# Side-chain recognition between a minibinder and a DUF721 protein

The target is a DUF721 domain-containing protein from Gammaproteobacteria.

Target sequence: MRNNSGLTPINYCFDSKDNNLPRILKHAAYLRELDRKFQSKLPLALRGLCSIANIRENLLVVICYSQLEASKVRMHSRVILQIIQQDFKITAKKLKIIIESS

Starting binder sequence: SLERLARFLETPEFRRMAAEAARRYLSDEEEDPEAAEALARARSGLELLEALVFISGFGGSPQFTRMLEIGMREAPQ

Backbone model:
């Protein structure tokens, strides 16, 4: 069963000392591979407009590199969430868009 | 090695990168109080990286890749 256990909740925060860095790197590598597969499932019109930045309980976070791309991704959020649910079996009910510009 | 990366996490350079990543994540109109609280509670560089990677989008970002490159500048052979 998946929950927020990947990060210690506020009241349980102590020195994370065991193998936390390897666990963090493994999660990042997982996200990179997930994004690669996700791009191949997107409709051509949406491909390349965003990258998966994170998946958290019921939340998909993506990165876009312009307001124009973010607007288009936001307009198609339902399709994006359906693909994540149907093709990757990941429950995500909301989409959050981070815009990274220089 | 992981030890070099761990030391990088305690540098001001990492702290600046982390603060910018947190700011970008939290500036969106959709509030994320869980993320805001987790980022505020993080005390060490490792705790901050953990919060950024598991709650925000830093782990999937080019900035994370750049952080790894910087922290591994004297990469083990």
């Amino acid at each position: 069963m998946r929950n927020n256990s990947g990060l210690t909740p506020i009241n349980y925060c102590f020195d994370s000392k065991d193998n936390n860095l390897p666990r963090i790197l493994k999660h990042a590598a997982y996200l990179r591979e997930l994004d690669r597969k996700f791009q191949s499932k997107l409709p051509l019109a949406l491909r390349g407009l965003c990258s998966i930045a994170n998946i958290r309980e019921n939340l998909l976070v993506v990165i876009c590199y312009s307001q124009l791309e973010a607007s288009k991704v936001r307009m198609h959020s339902r399709v994006i969430l359906q693909i994540i649910q149907q093709d990757f079996k990941i429950t995500a009910k909301k989409l959050k868009i981070i815009i990274e510009s220089s | 090695s992981l030890e070099r990366l761990a030391r990088f996490l305690e540098t001001p350079e990492f702290r600046r990168m982390a603060a910018e990543a947190a700011r970008r994540y939290l500036s969106d109109e959709e509030e994320d109080p869980e993320a805001a609280e987790a980022l505020a509670r993080a005390r060490s560089g490792l705790e901050l990286l953990e919060a950024l990677v598991f709650i925000s989008g830093f782990g999937g970002s080019p900035q994370f890749t750049r952080m790894l490159e910087i922290g591994m500048r004297e990469a083990p052979q």

All structures and binding outcomes described here come from computation, and none has been measured.

## The central helix and the segments around it

The first mutant carries Val53→Pro, in the binder's fourth helix, and predicted affinity falls sharply. Val53 rests against the target's Ile24 and His27 and makes a backbone hydrogen bond to its Asn54. With proline, no reliable bound arrangement emerges. Proline lacks an amide hydrogen and restricts the backbone, so it probably distorts this segment.

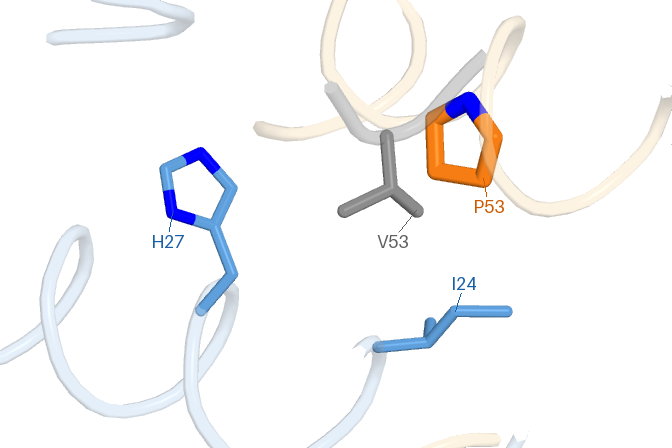
Binder Val53→Pro beside target Ile24 and His27, with the old side chain gray, the new one orange and target residues blue. Throughout, dashed lines are the polar contacts of just the one model drawn; the text follows the consensus of the predictions, so the two can differ.

Arg41→Ser, in the third helix of the starting design, is predicted to diminish binding greatly. Neither side chain holds a steady contact with the target, yet the binder shifts. Its Glu50 loses a salt bridge to target Arg23, and its Phe54 leaves target Arg23 and Ile24. New contacts form with the target's Arg32 and Leu25 but evidently do not compensate. The effect may run through the binder's own fold.

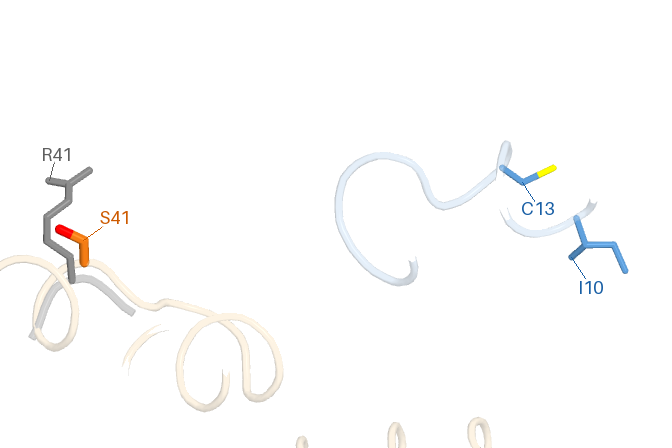
Binder Arg41→Ser, with target Ile10 and Cys13.

With Phe64→Ser in the fifth helix, predicted affinity is much lower. The phenyl ring lies on the target's Ala28, whereas serine finds no steady partner. The binder moves, again giving up those Glu50 and Phe54 contacts. A residue as small as alanine leaves room on a helix surface, and a large nonpolar side chain seems needed to fill it.

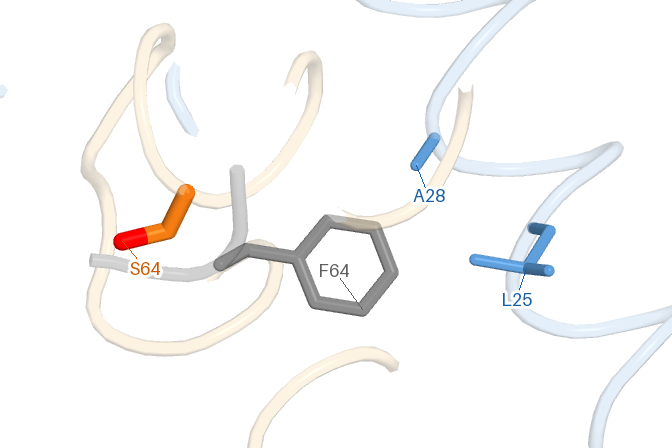
Binder Phe64→Ser, with target Leu25 and Ala28.

Next door, Gln63→Arg makes predicted affinity fall. Glutamine hydrogen-bonds to target Glu100, while the longer arginine bonds to target Ser102. The accompanying shift separates binder Pro62 from target Tyr65, binder Ser56 from target Asn54, and binder Glu50 from target Arg23. One substitute hydrogen bond appears a poor exchange for these, and the starting sequence remains the best design so far.

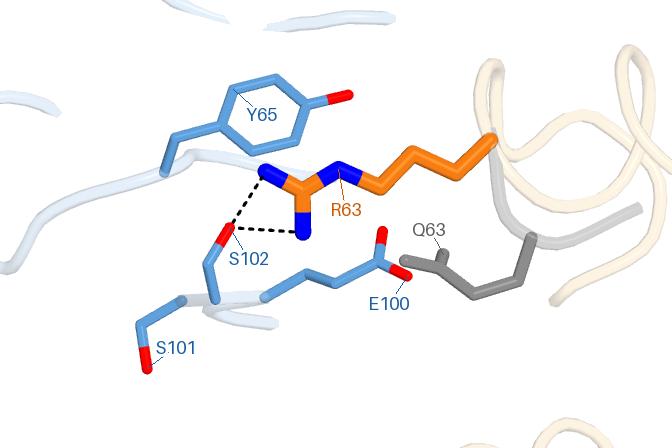
Binder Gln63→Arg, with target Tyr65, Glu100, Ser101 and Ser102.

Ile55→Asp, at the end of the fourth helix, is predicted to boost binding. Isoleucine packs against target Arg56 and hydrogen-bonds to it through the backbone. Aspartate only grazes that residue and the target's Asn54. A negative charge near arginine could be favorable, but no steady salt bridge appears, so the contacts leave the gain unexplained. Asp55 is carried forward.

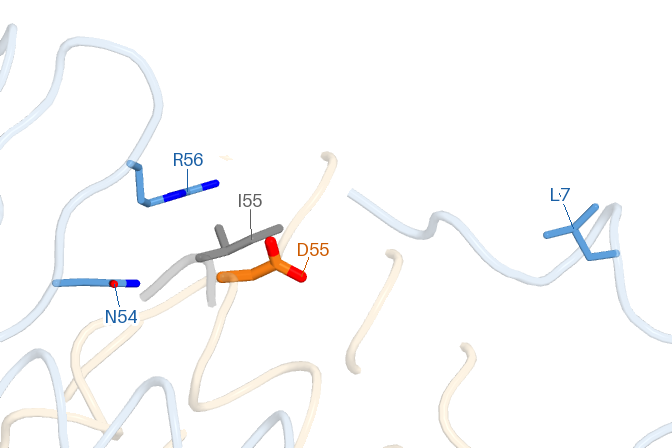
Binder Ile55→Asp, with target Leu7, Asn54 and Arg56.

## Around the target's Leu21 and Glu100

Predicted affinity falls steeply when Leu9→Tyr is added to the Asp55 design. In the binder's first helix, leucine only brushes target Leu21, and tyrosine packs against it. Farther away, however, binder Tyr25 leaves the target's Ile63 and Glu100 for its Arg56 and Lys96. The bulkier ring may gain its local contact at the cost of the fit elsewhere.

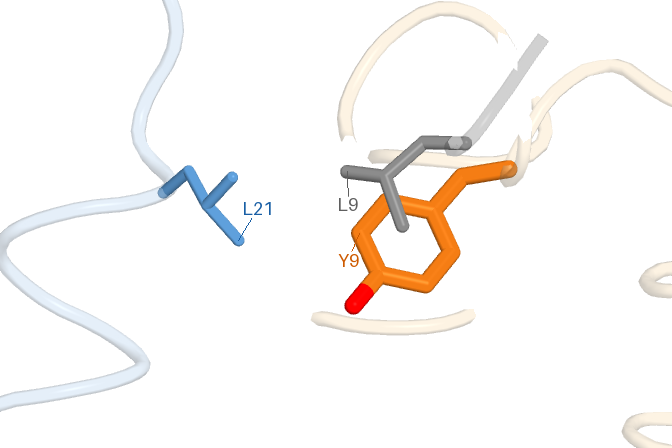
Binder Leu9→Tyr, with target Leu21.

The next mutant combines Leu46→Thr with Glu74→His, and predicted affinity rises. In the fourth helix, Leu46 packs on target Leu21, while the smaller threonine lightly touches the target's Asn20, Leu21 and Ile24. Position 74, in a loop, has no steady target contact before or after. Binder Leu9 now packs on Leu21, perhaps using room that threonine frees. Neither mutation is tested alone, so the credit cannot be divided, and both join the best design so far.

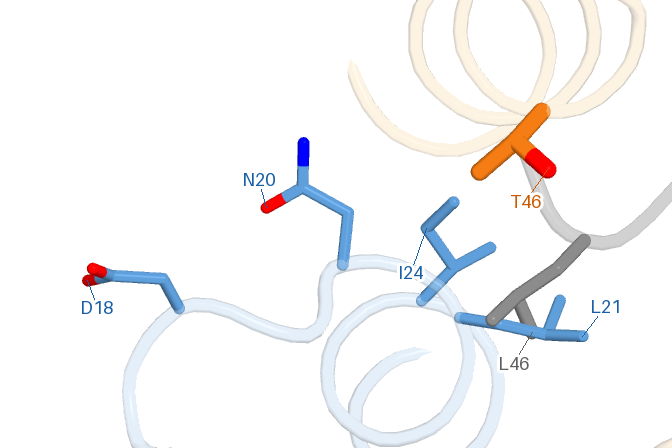
Binder Leu46→Thr, with target Asp18, Asn20, Leu21 and Ile24.

On this new background, Gln63→Arg gives a far lower predicted affinity. Arginine now packs against target Glu100 and forms a salt bridge in place of glutamine's hydrogen bond. But binder Arg24 loses its own salt bridge to Glu100, binder Tyr25 loses its hydrogen bond there, and binder Leu2 leaves target Leu21. In both backgrounds, arginine seems to unsettle a network that accommodates the shorter, neutral glutamine.

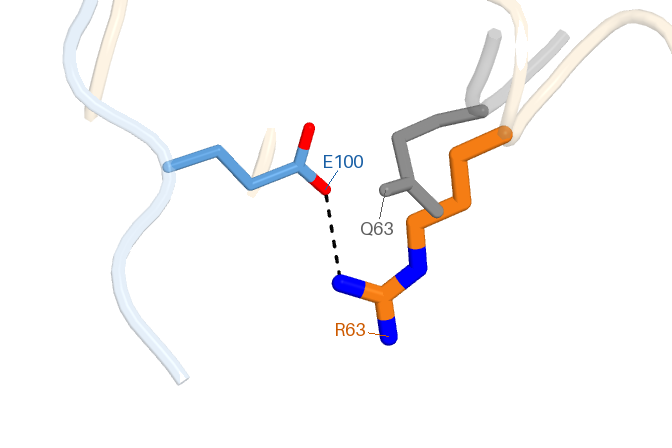
Binder Gln63→Arg near target Glu100, with the old binder laid onto the new pose.

Ala6→Ser leaves predicted affinity essentially unchanged. Both small side chains in the first helix just skim target Leu21, so the hydroxyl probably has little to gain or disturb. A salt bridge appears between binder Asp55 and target Arg56 without evident benefit. Ala6 stays.

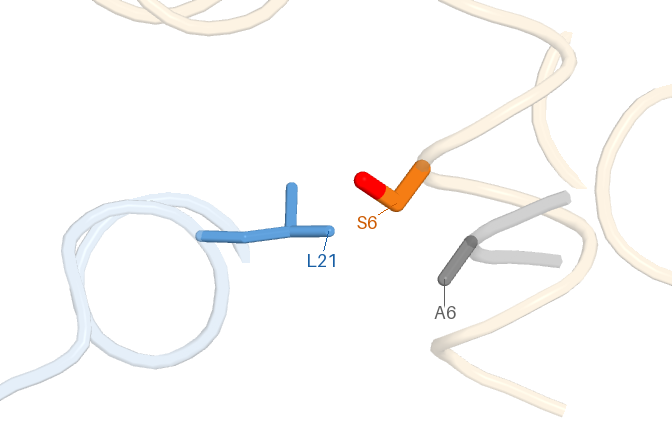
Binder Ala6→Ser, with target Leu21.

## Polar contacts along the target's helix

Predicted affinity also holds level with Glu50→Ser, in the fourth helix. Glutamate hydrogen-bonds to the target's Asn20, forms a salt bridge with its Arg23 and packs on its Ile24. Serine retains only the packing, while binder Asp55 again pairs with target Arg56. The lost polar contacts may be worth little, as is common where water competes for them, or the new pair may offset them. The mutation is not kept.

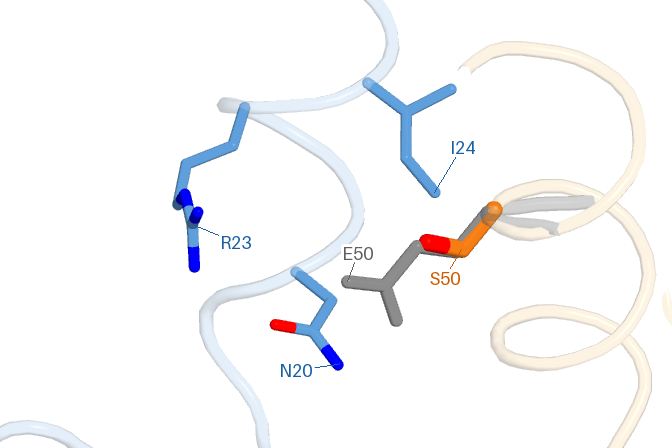
Binder Glu50→Ser, with target Asn20, Arg23 and Ile24.

Thr65→Ala, in the fifth helix, is predicted to diminish binding markedly. Threonine hydrogen-bonds to target Arg32, whereas alanine has no hydroxyl and makes no steady contact. Binder Leu2 also comes off target Leu21, and binder Tyr25 trades its bond to target Glu100 for contacts with the target's Val61 and Lys96. The threonine's bond plausibly helps hold the whole binder in register.

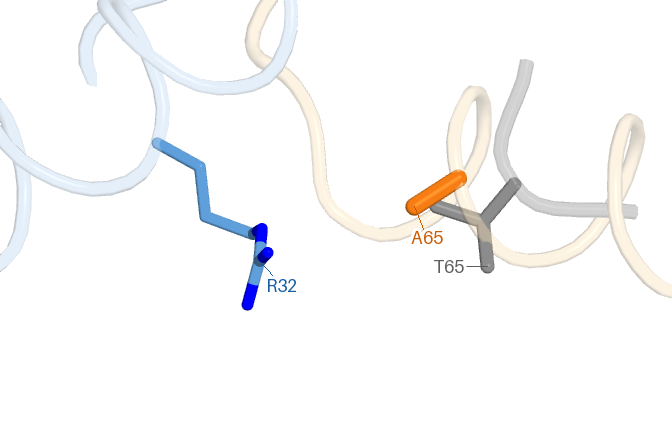
Binder Thr65→Ala, with target Arg32.

## The surface around the target's Arg56

Together, Leu2→Phe and Ser27→Trp make no appreciable difference to predicted affinity. In the first helix, position 2 moves from target Leu21 to target Pro22 and Leu25. In a loop, Ser27's hydrogen bond to target Lys96 gives way to tryptophan packing across the target's Arg56, Leu59, Val61 and Lys96. Binder Asp55 swaps its backbone bond to Arg56 for a salt bridge. The broader contact brings no net gain, though the two mutations could mask each other, and neither is retained.

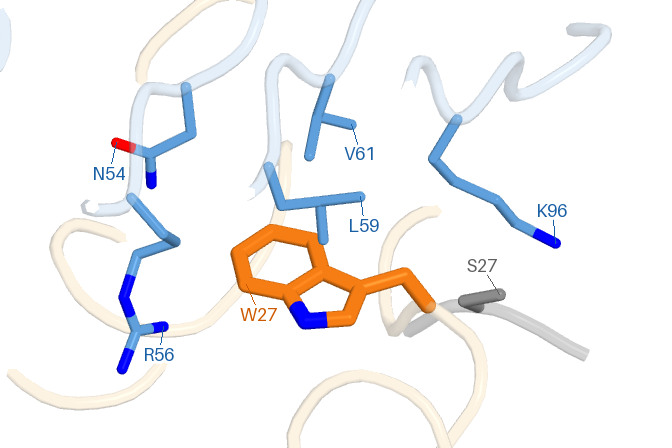
Binder Ser27→Trp, with target Asn54, Arg56, Leu59, Val61 and Lys96.

With Asp55→Tyr, predicted affinity is higher. In the best design so far, aspartate makes a backbone hydrogen bond to target Arg56. Tyrosine packs against that arginine instead, and binder Glu50 loses its bond to target Asn20. Isoleucine also packed here but fared worse than aspartate, so packing alone is unlikely to be the reason. A polar aromatic ring may suit arginine better, since it can lie against the flat, charged guanidinium group. Tyr55 is carried forward.

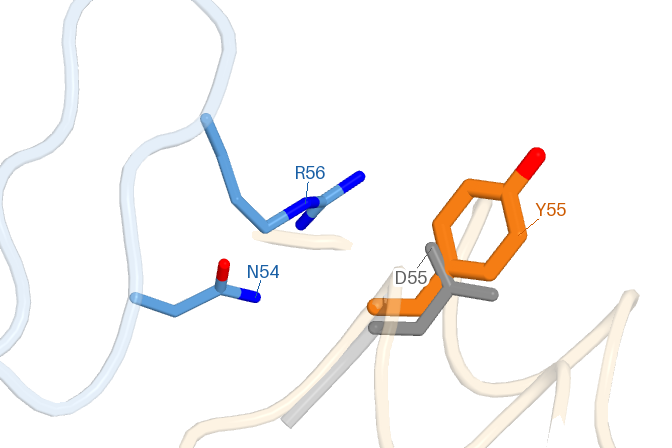
Binder Asp55→Tyr, with target Asn54 and Arg56.

## The target's Arg32 and neighboring leucines

Gly59→Leu, in the loop before the fifth helix, makes predicted affinity fall a long way. Glycine's backbone hydrogen-bonds to target Arg32, while leucine packs on the target's Ala28 and Leu31. Binder Gly60 exchanges its backbone bond with target Ala53 for one to target Tyr65, and binder Val53 loses target His27. The loop probably depends on glycine's small size and flexibility to place its backbone.

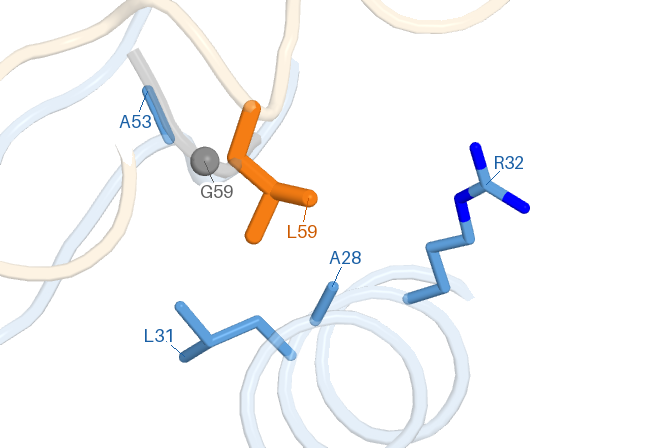
Binder Gly59→Leu, with target Ala28, Leu31, Arg32 and Ala53.

Predicted affinity is about the same after Leu68→Gln, in the fifth helix. By now leucine makes only glancing contact with target Leu25, and glutamine is similarly loose against the target's Leu25 and Arg32. This peripheral position seems to accept either polarity, and Leu68 remains.

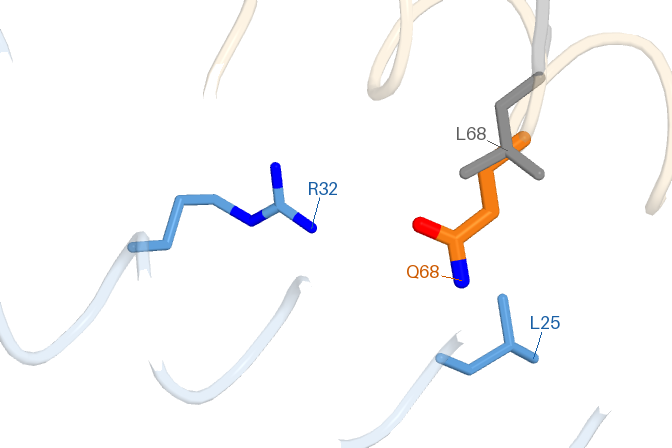
Binder Leu68→Gln, with target Leu25 and Arg32.

Leu9→Tyr, now made alongside Thr46, Tyr55 and His74, is predicted to diminish binding severely. Both side chains pack on target Leu21. With tyrosine, binder Leu68 gains packing on target Leu25, but binder Leu5 loses it, and binder Tyr25 again drops its hydrogen bond to target Glu100. The repeated loss suggests that tyrosine is too bulky or too polar for this spot.

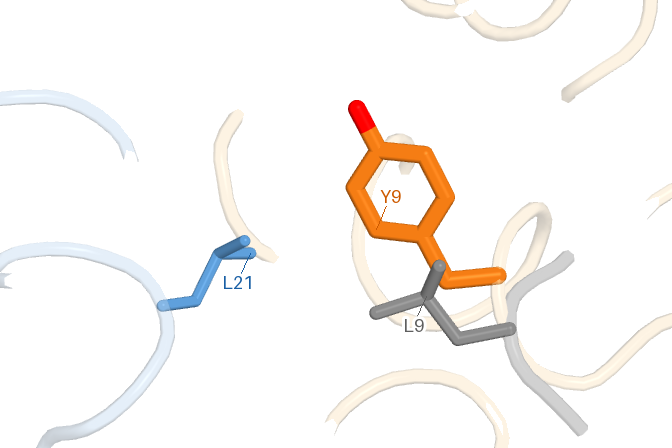
Binder Leu9→Tyr in the Tyr55 design, with target Leu21.

## What the target asks of a binder

The best design overall carries Leu46→Thr, Ile55→Tyr and Glu74→His. Its predicted affinity is far higher than that of the starting design, and its interface is modelled with confidence.

Final binder sequence: SLERLARFLETPEFRRMAAEAARRYLSDEEEDPEAAEALARARSGTELLEALVFYSGFGGSPQFTRMLEIGMRHAPQ

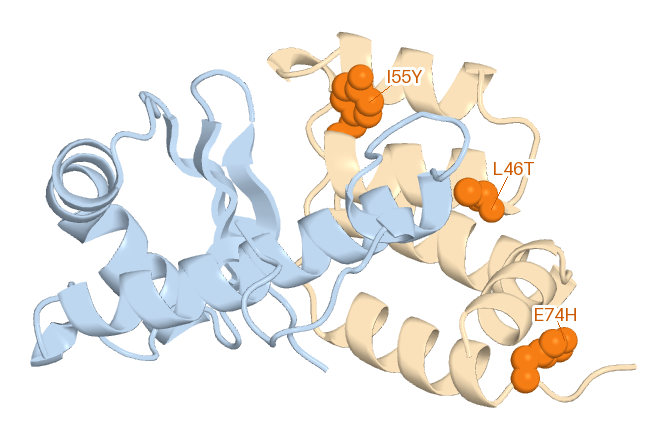
The whole final complex, with the target pale blue, the binder pale orange and side chains that differ from the start as orange spheres.

The predictions favor a nonpolar cover for the target's helix. Binder Leu2, Leu5, Leu9 and Thr46 gather around target Leu21, binder Leu49, Val53 and Phe54 cover target Ile24, and the large ring of binder Phe64 lies over target Ala28.

They also favor well-placed polar partners. Target Arg32 is met by binder Thr65's hydrogen bond and the backbone of Gly59 and Ser61. Target Glu100 pairs with binder Arg24 and Tyr25, with glutamine preferred to arginine at binder position 63. Target Arg56 is met by the ring of binder Tyr55 and the acidic Asp32 and Glu34. Backbone bonds from binder positions 53, 54, 56 and 60 fasten the target's strand at Ala53 and Asn54.

Binder positions 6, 50 and 68 tolerate the substitutions tried. The predictions argue against proline at 53, leucine at 59, tyrosine at 9, and trimming Phe64, Thr65 or even Arg41, which has no steady target contact. Above all, they disfavor gaining one local contact while displacing the surrounding network.